The target is RelE, the toxin of an addiction module from Oenococcus. The site considered here is a mostly helical surface with adjoining loops, and the binder is a nanobody.

Target sequence: MVDNPKFEDIKRADGTSEFFDYLSGLPDKEQAKILSRIKNIEEFGIQIAQQNQWVAYLDDNLYEIRSRVGNSQQREIYFRLERNVYKITHGFIKKTRKTPPKELRHAQEVKKRFLKDWQKQKQSND

Starting nanobody: QVQLVESGGGMVQPGGSLRLSCAASGFTFSEKSMAWVRRAPGKGPEWVSTIFAPLDYTYYADSVKGRFTISRDNAKNTLYLQMNSLKPEDTALYYCARKRPGRGNNGQENFGYWGQGTQVTVSS

Backbone model:
Amino acid sequence: MVDNPKFEDIKRADGTSEFFDYLSGLPDKEQAKILSRIKNIEEFGIQIAQQNQWVAYLDDNLYEIRSRVGNSQQREIYFRLERNVYKITHGFIKKTRKTPPKELRHAQEVKKRFLKDWQKQKQSND
Amino acid sequence: QVQLVESGGGMVQPGGSLRLSCAASGFTFSEKSMAWVRRAPGKGPEWVSTIFAPLDYTYYADSVKGRFTISRDNAKNTLYLQMNSLKPEDTALYYCARKRPGRGNNGQENFGYWGQGTQVTVSS
Repeated sequence: MVDNPKFEDIKRADGTSEFFDYLSGLPDKEQAKILSRIKNIEEFGIQIAQQNQWVAYLDDNLYEIRSRVGNSQQREIYFRLERNVYKITHGFIKKTRKTPPKELRHAQEVKKRFLKDWQKQKQSND
Repeated sequence: QVQLVESGGGMVQPGGSLRLSCAASGFTFSEKSMAWVRRAPGKGPEWVSTIFAPLDYTYYADSVKGRFTISRDNAKNTLYLQMNSLKPEDTALYYCARKRPGRGNNGQENFGYWGQGTQVTVSS
């Protein structure tokens, strides 16, 4: 009906990503929970995801996707690139109540680097 | 007890297609993420594609995206790789693989179970 959100990882030159590395290192149940959560956010939209606390604001166009399997709390940081496109910077297992400052700083660095490269690509295509 | 047996390799010309199969046994196939990994002559393993379980989310290496399609048939315990628009660079021994149980400490060598591989050769 409206443009559903689309989540994408940020690829390295070889086609891998921090998000893929993170997923690949998790037990199967945690992988499934994360992907099911992302599928639900894409299907129902950001507004419903916020209402259900599936996502949360962190800082300056950075948000986290939330899920849990037992005592393991999965987090994936993302930002909005444009319209309905969202980019996942990376994921981590949260061991504290608050998102660790190092994870937020890393997401900020990844976002900054991606936006710089993305702007360069747009200028080249002009 | 875990067994993975690849088949469907062969020789094709550039631009051709092949469909690889991997017969899986010794585990609950429908509950496990599966992958294809390849080894070109004289090179180390290169990840090709992963299909996650139980939702069939798929990921592809950039070098094959748009040309290869990973899929699975849980009723037949079979993993597939449809390879289209094949290039000489795709020449390799192709393995299906399953992740080690539990949590990995790094992203490298997450695959603890491998088949013997099936050869794909793309040349004129």

All structures and outcomes here are computed from models of the interface, and none is measured. Residues are numbered sequentially along each chain, without an antibody numbering scheme. Each variant alters the running best, initially the starting nanobody, and is compared with it.

## Variant 1: p.Tyr57Trp

Q: Binder Tyr57, in CDR2, rests against target Leu35. Is p.Tyr57Trp predicted to bind more tightly or more loosely?

A: Neither; predicted affinity is about the same, so tyrosine stays. Tryptophan meets target Phe7, Glu8, Asp9 and Phe19 instead, apparently trading one patch for another of similar value.

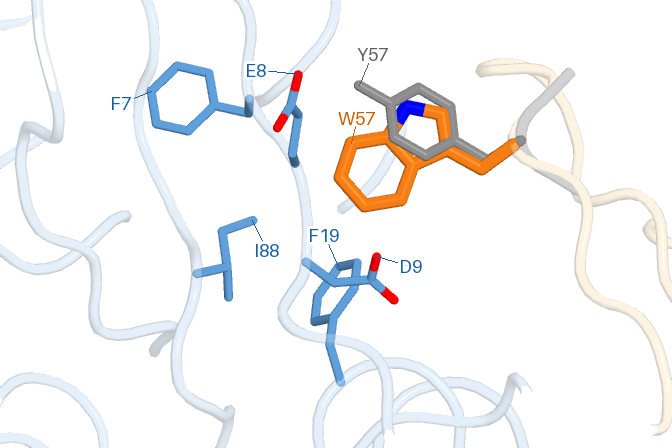
The p.Tyr57Trp site near target Phe7, Glu8, Asp9 and Phe19, with the old binder laid onto the new pose (old side chain gray, new orange, target residues blue). In every panel, a dashed line is a polar contact in that particular model; the description keeps to bonds found in a majority of the models.

## Variant 2: p.Thr50Trp

Q: Binder Thr50, in CDR2, touches target Phe20. Would you expect p.Thr50Trp to push affinity up or down?

A: Down, in the prediction. Tryptophan keeps that contact and adds target Ser24, so the contacts alone do not explain the loss. Its bulk may be hard to accommodate.

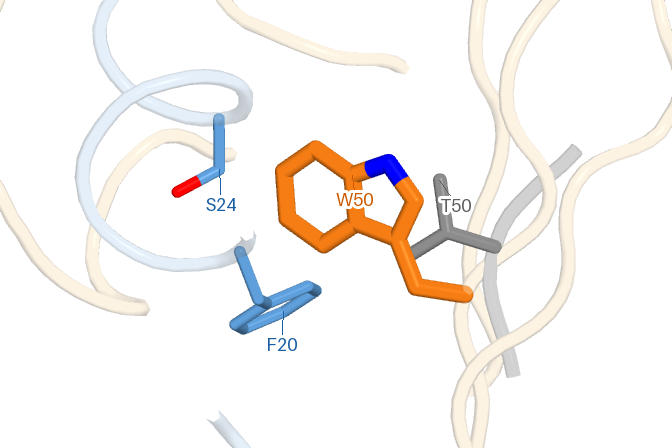
The p.Thr50Trp site beside target Phe20 and Ser24.

## Variant 3: p.Arg100Gly

Q: Binder Arg100, in CDR3, has no stable contact with the target. Is p.Arg100Gly likely to reinforce the interaction?

A: No, it is likely left as is, and arginine stays. Glycine forms a backbone hydrogen bond with target Asp28 and several CDR2 contacts shift, with no evident net benefit.

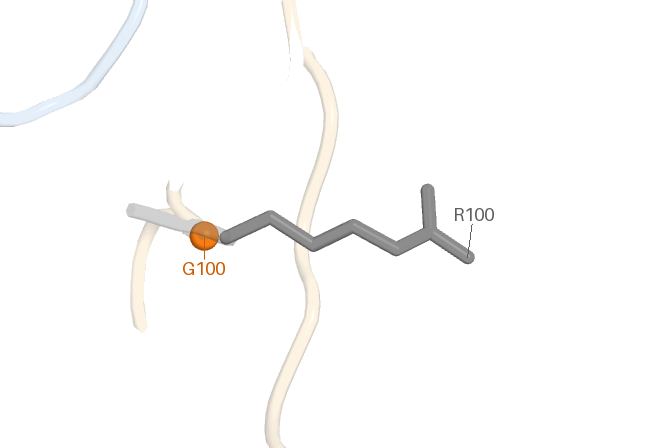
The p.Arg100Gly site, with the old binder laid onto the new pose and no target residue near enough to draw.

## Variant 4: p.Phe52Arg

Q: Binder Phe52, in CDR2, sits among target Phe20, Leu23, Gln31 and Leu35. What does p.Phe52Arg do to predicted affinity?

A: It lowers it sharply. No reliable bound arrangement emerges, plausibly because this largely nonpolar patch cannot compensate for burying a charge.

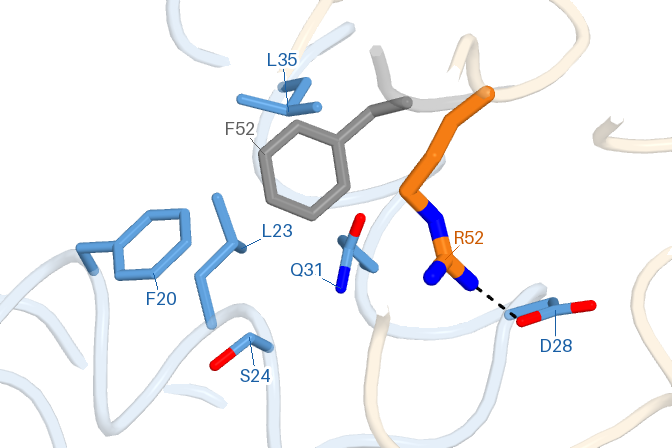
The p.Phe52Arg site among target Phe20, Leu23, Gln31 and Leu35.

## Variant 5: p.Lys32Ala

Q: Binder Lys32, in CDR1, forms a salt bridge with target Asp28. Is p.Lys32Ala a tighter or a looser binder in the model?

A: Tighter, as modelled, and it becomes the running best. Alanine makes no lasting contact, but binder Ala53 gains a backbone hydrogen bond to target Gln31, and binder Lys99 settles against target Ser24 and Gln31. Removing the long lysine may let these residues fit better, outweighing the lost salt bridge.

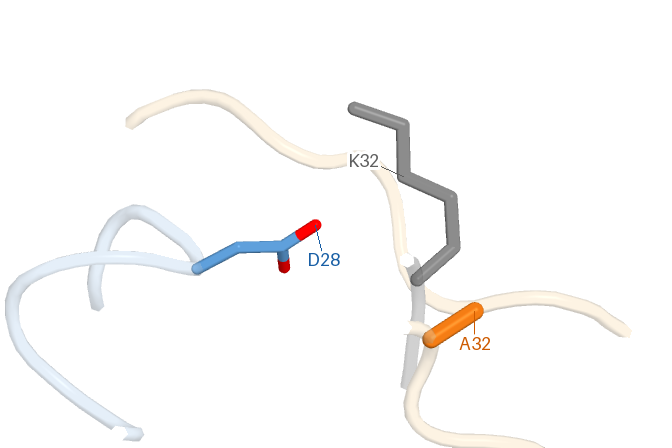
The p.Lys32Ala site beside target Asp28.

## Variant 6: p.Pro54Ala

Q: Binder Pro54, in CDR2, lies against target Ala32 and Leu35. In your view, does p.Pro54Ala move affinity up or down?

A: Down, by the prediction. Alanine touches only target Leu35, and binder Ala53 loses its hydrogen bond to target Gln31. Proline's ring restricts the backbone and may hold the loop in shape for that bond.

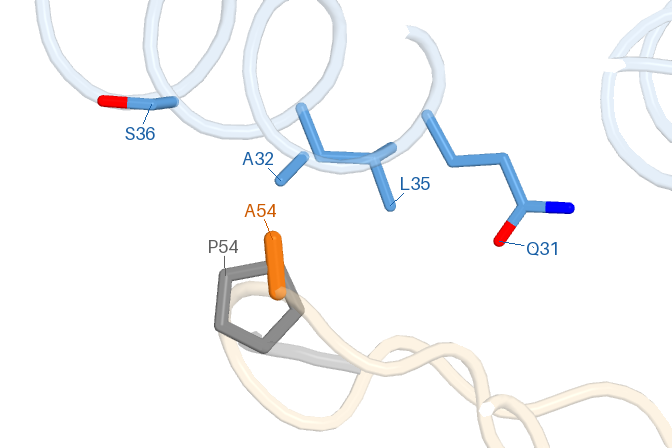
The p.Pro54Ala site near target Gln31, Ala32, Leu35 and Ser36.

## Variant 7: p.Tyr59Lys

Q: Binder Tyr59, in CDR2, contacts target Asp9, Lys11 and Phe20 and hydrogen-bonds to the aspartate. Is p.Tyr59Lys likely to strengthen binding?

A: No, it likely undermines it severely, and the binder can no longer be placed with confidence. Lysine could in principle pair with target Asp9, but it lacks the ring's packing surface and may be repelled by target Lys11.

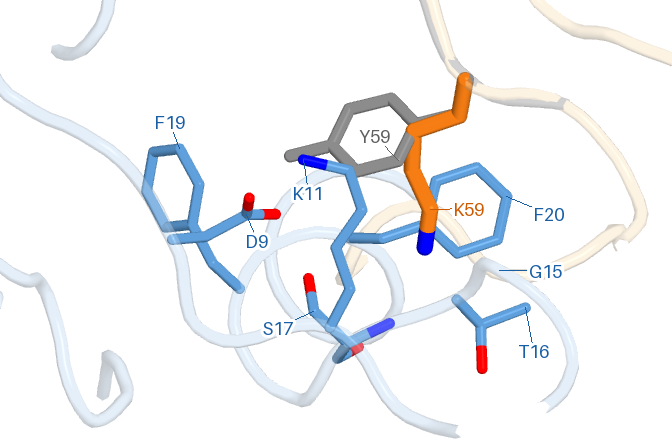
The p.Tyr59Lys variant laid onto the earlier pose, near target Asp9, Lys11 and Phe20.

## Variant 8: p.Tyr57Val

Q: Binder Tyr57 still leans on target Leu35. What does p.Tyr57Val do to affinity?

A: It raises predicted affinity and is carried forward. Valine keeps the same partner, while binder Lys99 loses contact with target Gln31, so the contacts do not explain the gain. A compact nonpolar side chain may simply fit this spot more easily than tyrosine or tryptophan.

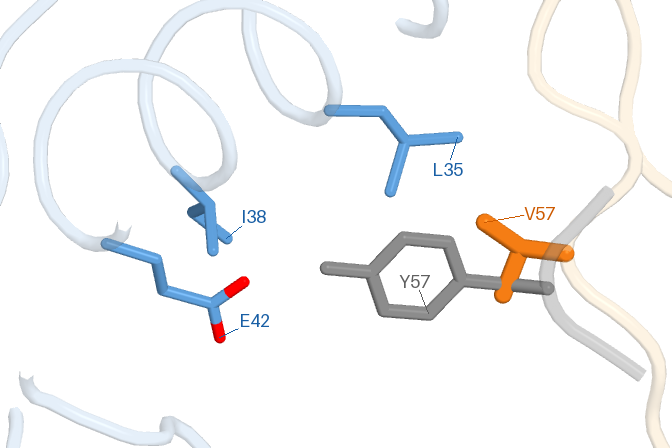
The p.Tyr57Val site near target Leu35, Ile38 and Glu42.

## Variant 9: p.Arg103Tyr

Q: Binder Arg103, in CDR3, touches target Pro27 and forms a salt bridge with target Glu30. Does p.Arg103Tyr make a tighter or a looser binder?

A: Neither; computed affinity roughly matches the running best, which keeps arginine. Tyrosine lies against target Leu26 and Pro27 and hydrogen-bonds to target Glu30 and Ser72, perhaps offsetting the lost charge pair.

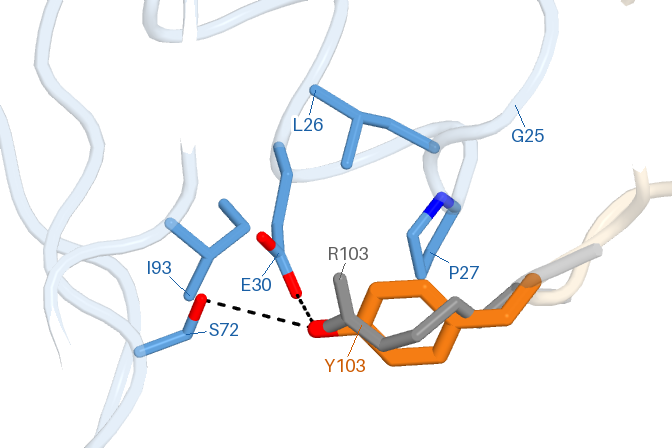
The p.Arg103Tyr site near target Leu26, Pro27, Glu30 and Ser72.

## Variant 10: p.Phe111His

Q: Binder Phe111, in CDR3, only grazes target Ser24. Which way would you expect p.Phe111His to push affinity?

A: Neither direction, the prediction suggests, so phenylalanine stays. Histidine finds no steady partner, and binder Asn106 and Asn110 lose a contact with target Asp21 and a hydrogen bond to target Ser24, respectively. Position 111 seems peripheral enough to tolerate the swap.

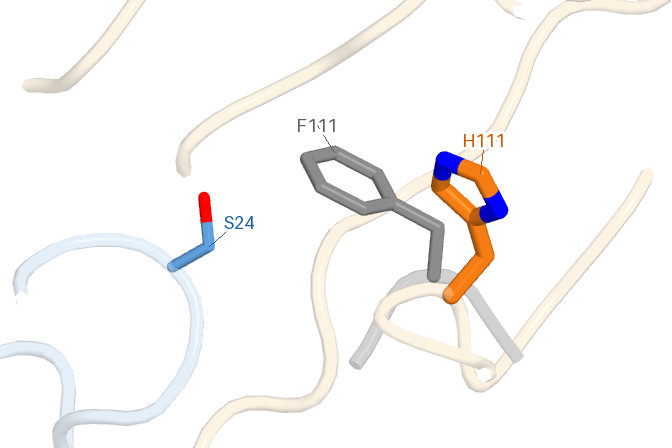
The p.Phe111His site beside target Ser24.

## Variant 11: p.Ser33Asn

Q: Binder Ser33, in CDR1, hydrogen-bonds to target Gln31. Is the interaction likely to be reinforced by p.Ser33Asn?

A: No, it is likely much weakened. Asparagine bonds to both target Asp28 and Gln31, but binder Trp47 stops packing against target Gly15, as does binder Asn110 against target Ser24. The larger side chain may shift the binder's seating, though these changes hardly account for so large a drop.

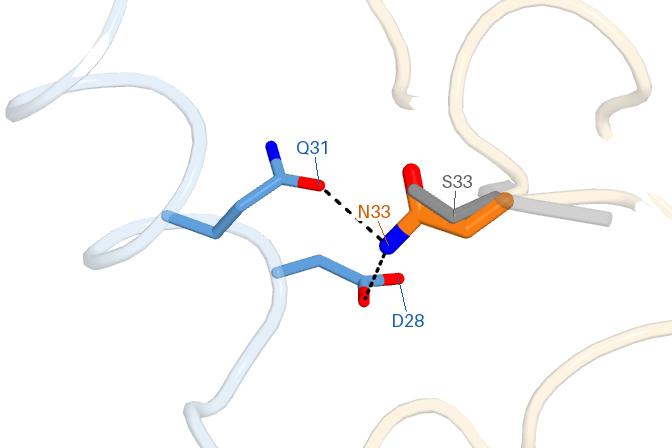
The p.Ser33Asn site beside target Asp28 and Gln31.

## Variant 12: p.Lys99Met

Q: Binder Lys99, in CDR3, touches target Ser24, hydrogen-bonds to the backbone of target Leu26 and forms a salt bridge with target Asp28. What does p.Lys99Met do to affinity?

A: It lowers predicted affinity. Methionine merely brushes target Ser24, and binder Ala53 and Pro101 lose their backbone hydrogen bonds to target Gln31 and Asp28, respectively. Methionine has similar reach, which points to lysine's charged tip as the useful part.

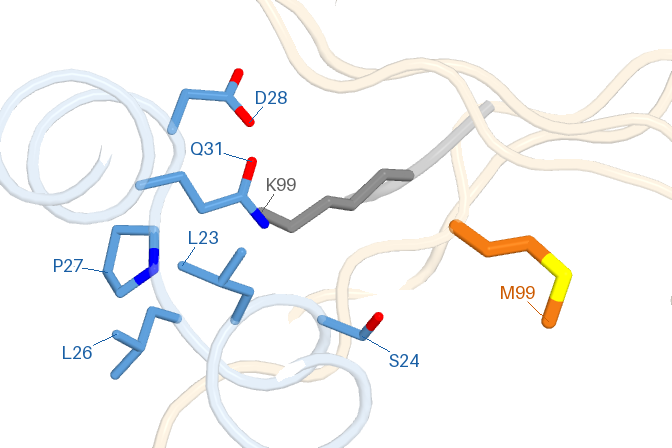
The p.Lys99Met site near target Ser24, Leu26, Asp28 and Gln31.

## Variant 13: p.Leu55Tyr

Q: Binder Leu55, in CDR2, contacts target Leu35 and Lys39. Relative to the running best, is p.Leu55Tyr tighter or looser?

A: Tighter, by prediction, and it becomes the running best. Tyrosine keeps both contacts and adds target Ser36. Its broad ring probably covers more of this helix face.

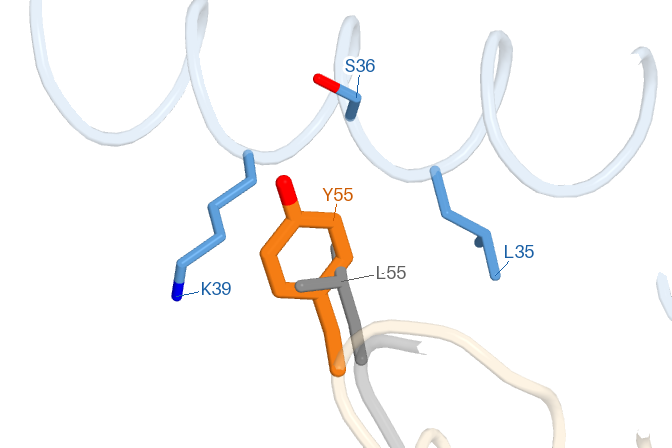
The p.Leu55Tyr site beside target Leu35, Ser36 and Lys39.

## Variant 14: p.Pro54Leu

Q: Binder Pro54 now rests on target Ala32. Do you think p.Pro54Leu sends affinity up or down?

A: Down, as computed. Leucine preserves that contact, but the hydrogen bond from binder Ala53 to target Gln31 disappears again. Extra nonpolar bulk does not seem to replace proline's hold on the backbone.

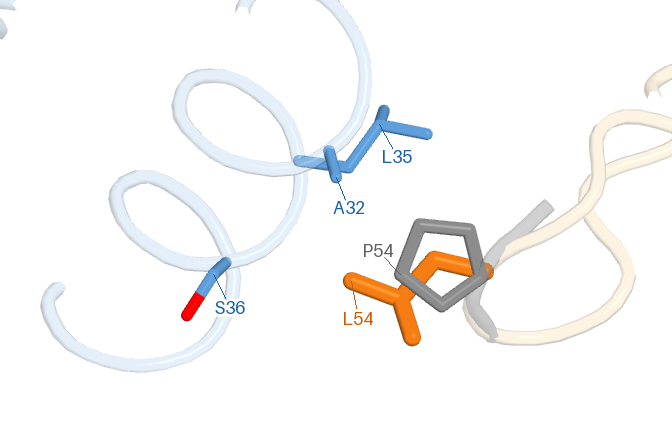
The p.Pro54Leu site near target Ala32, Leu35 and Ser36.

## Variant 15: p.Tyr55Ala

Q: Binder Tyr55 spans target Leu35, Ser36 and Lys39. Is p.Tyr55Ala likely to reinforce binding?

A: No, it likely undermines it. Alanine scarcely reaches target Leu35 and loses the other partners, supporting the idea that this position rewards coverage of the helix.

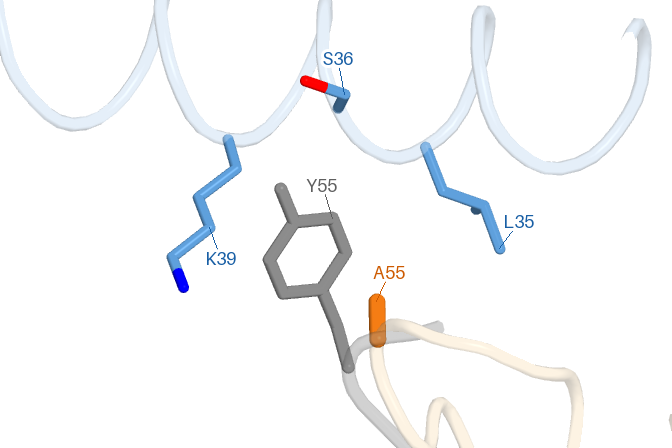
The p.Tyr55Ala site beside target Leu35, Ser36 and Lys39.

## Variant 16: p.Phe52His

Q: Binder Phe52 now nestles against target Phe20, Leu23, Ser24 and Gln31. What does p.Phe52His do to affinity?

A: It greatly lowers predicted affinity, leaving no dependable model of the complex. Histidine is aromatic but smaller and more polar. Together with the arginine result, this suggests that the patch needs a hydrophobic partner.

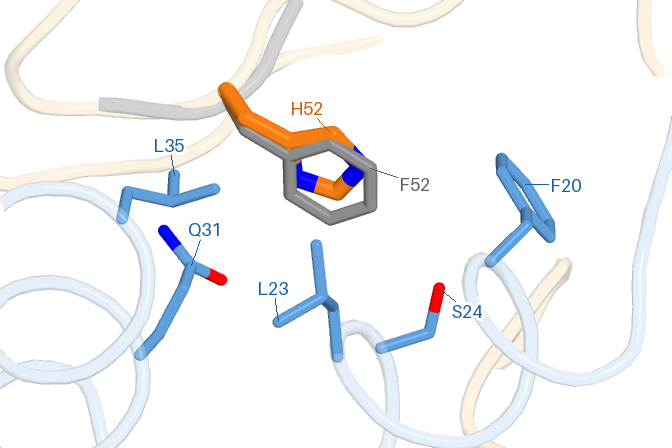
The p.Phe52His variant laid onto the earlier pose, among target Phe20, Leu23, Ser24, Gln31 and Leu35.

## Variant 17: p.Pro54Phe

Q: Binder Pro54 remains against target Ala32. Does p.Pro54Phe give a tighter or a looser binder?

A: Looser, in the prediction. Phenylalanine keeps the contact, but binder Ala53 loses its bond to target Gln31. Three replacements of different sizes share this loss, which suggests that loop geometry matters more here than side-chain volume.

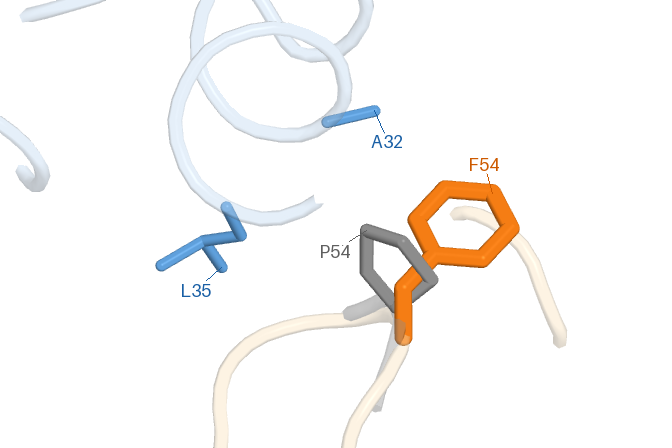
The p.Pro54Phe site near target Ala32 and Leu35.

## The resulting design

The overall best carries p.Lys32Ala, p.Tyr57Val and p.Leu55Tyr. It is predicted to bind far better than the starting nanobody, and its interface is modelled with confidence.

Final nanobody: QVQLVESGGGMVQPGGSLRLSCAASGFTFSEASMAWVRRAPGKGPEWVSTIFAPYDVTYYADSVKGRFTISRDNAKNTLYLQMNSLKPEDTALYYCARKRPGRGNNGQENFGYWGQGTQVTVSS

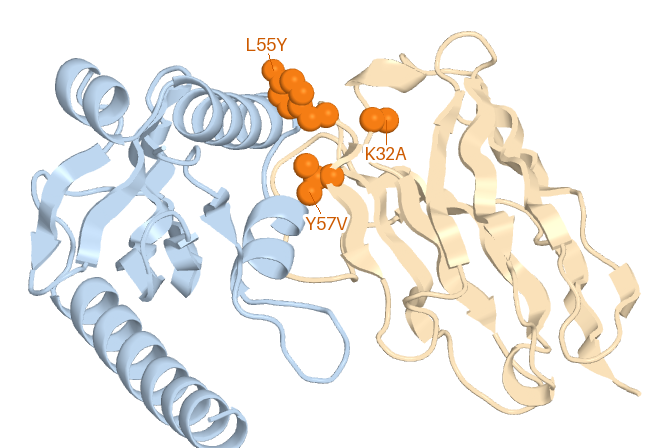
The whole final complex, with the target pale blue, the binder pale orange and the side chains that differ from the start as orange spheres.

The predictions favor a hydrophobic center built on CDR2. Binder Phe52 covers target Phe20 and Leu23, while binder Tyr59 both packs against target Phe20 and hydrogen-bonds to target Asp9. Around target Leu35, the favored binder has a broad ring at position 55 and a compact valine at 57. Proline at 54 appears to support the neighboring backbone bond to target Gln31.

At the polar patch around target Asp28 and Gln31, the predictions favor small binder residues in CDR1, Ala32 and Ser33, with the positive charge supplied by binder Lys99. Binder positions 100, 103 and 111 each tolerate the one replacement tried.

The changes to avoid in the binder, by these predictions, are polar or charged residues at 52, lysine at 59, added bulk at 33 or 50, a very short side chain at 55, and loss of the proline at 54 or the charge at 99. An extra hydrogen bond or contact is no guarantee of better predicted binding, so judge each mutation by how the whole interface responds.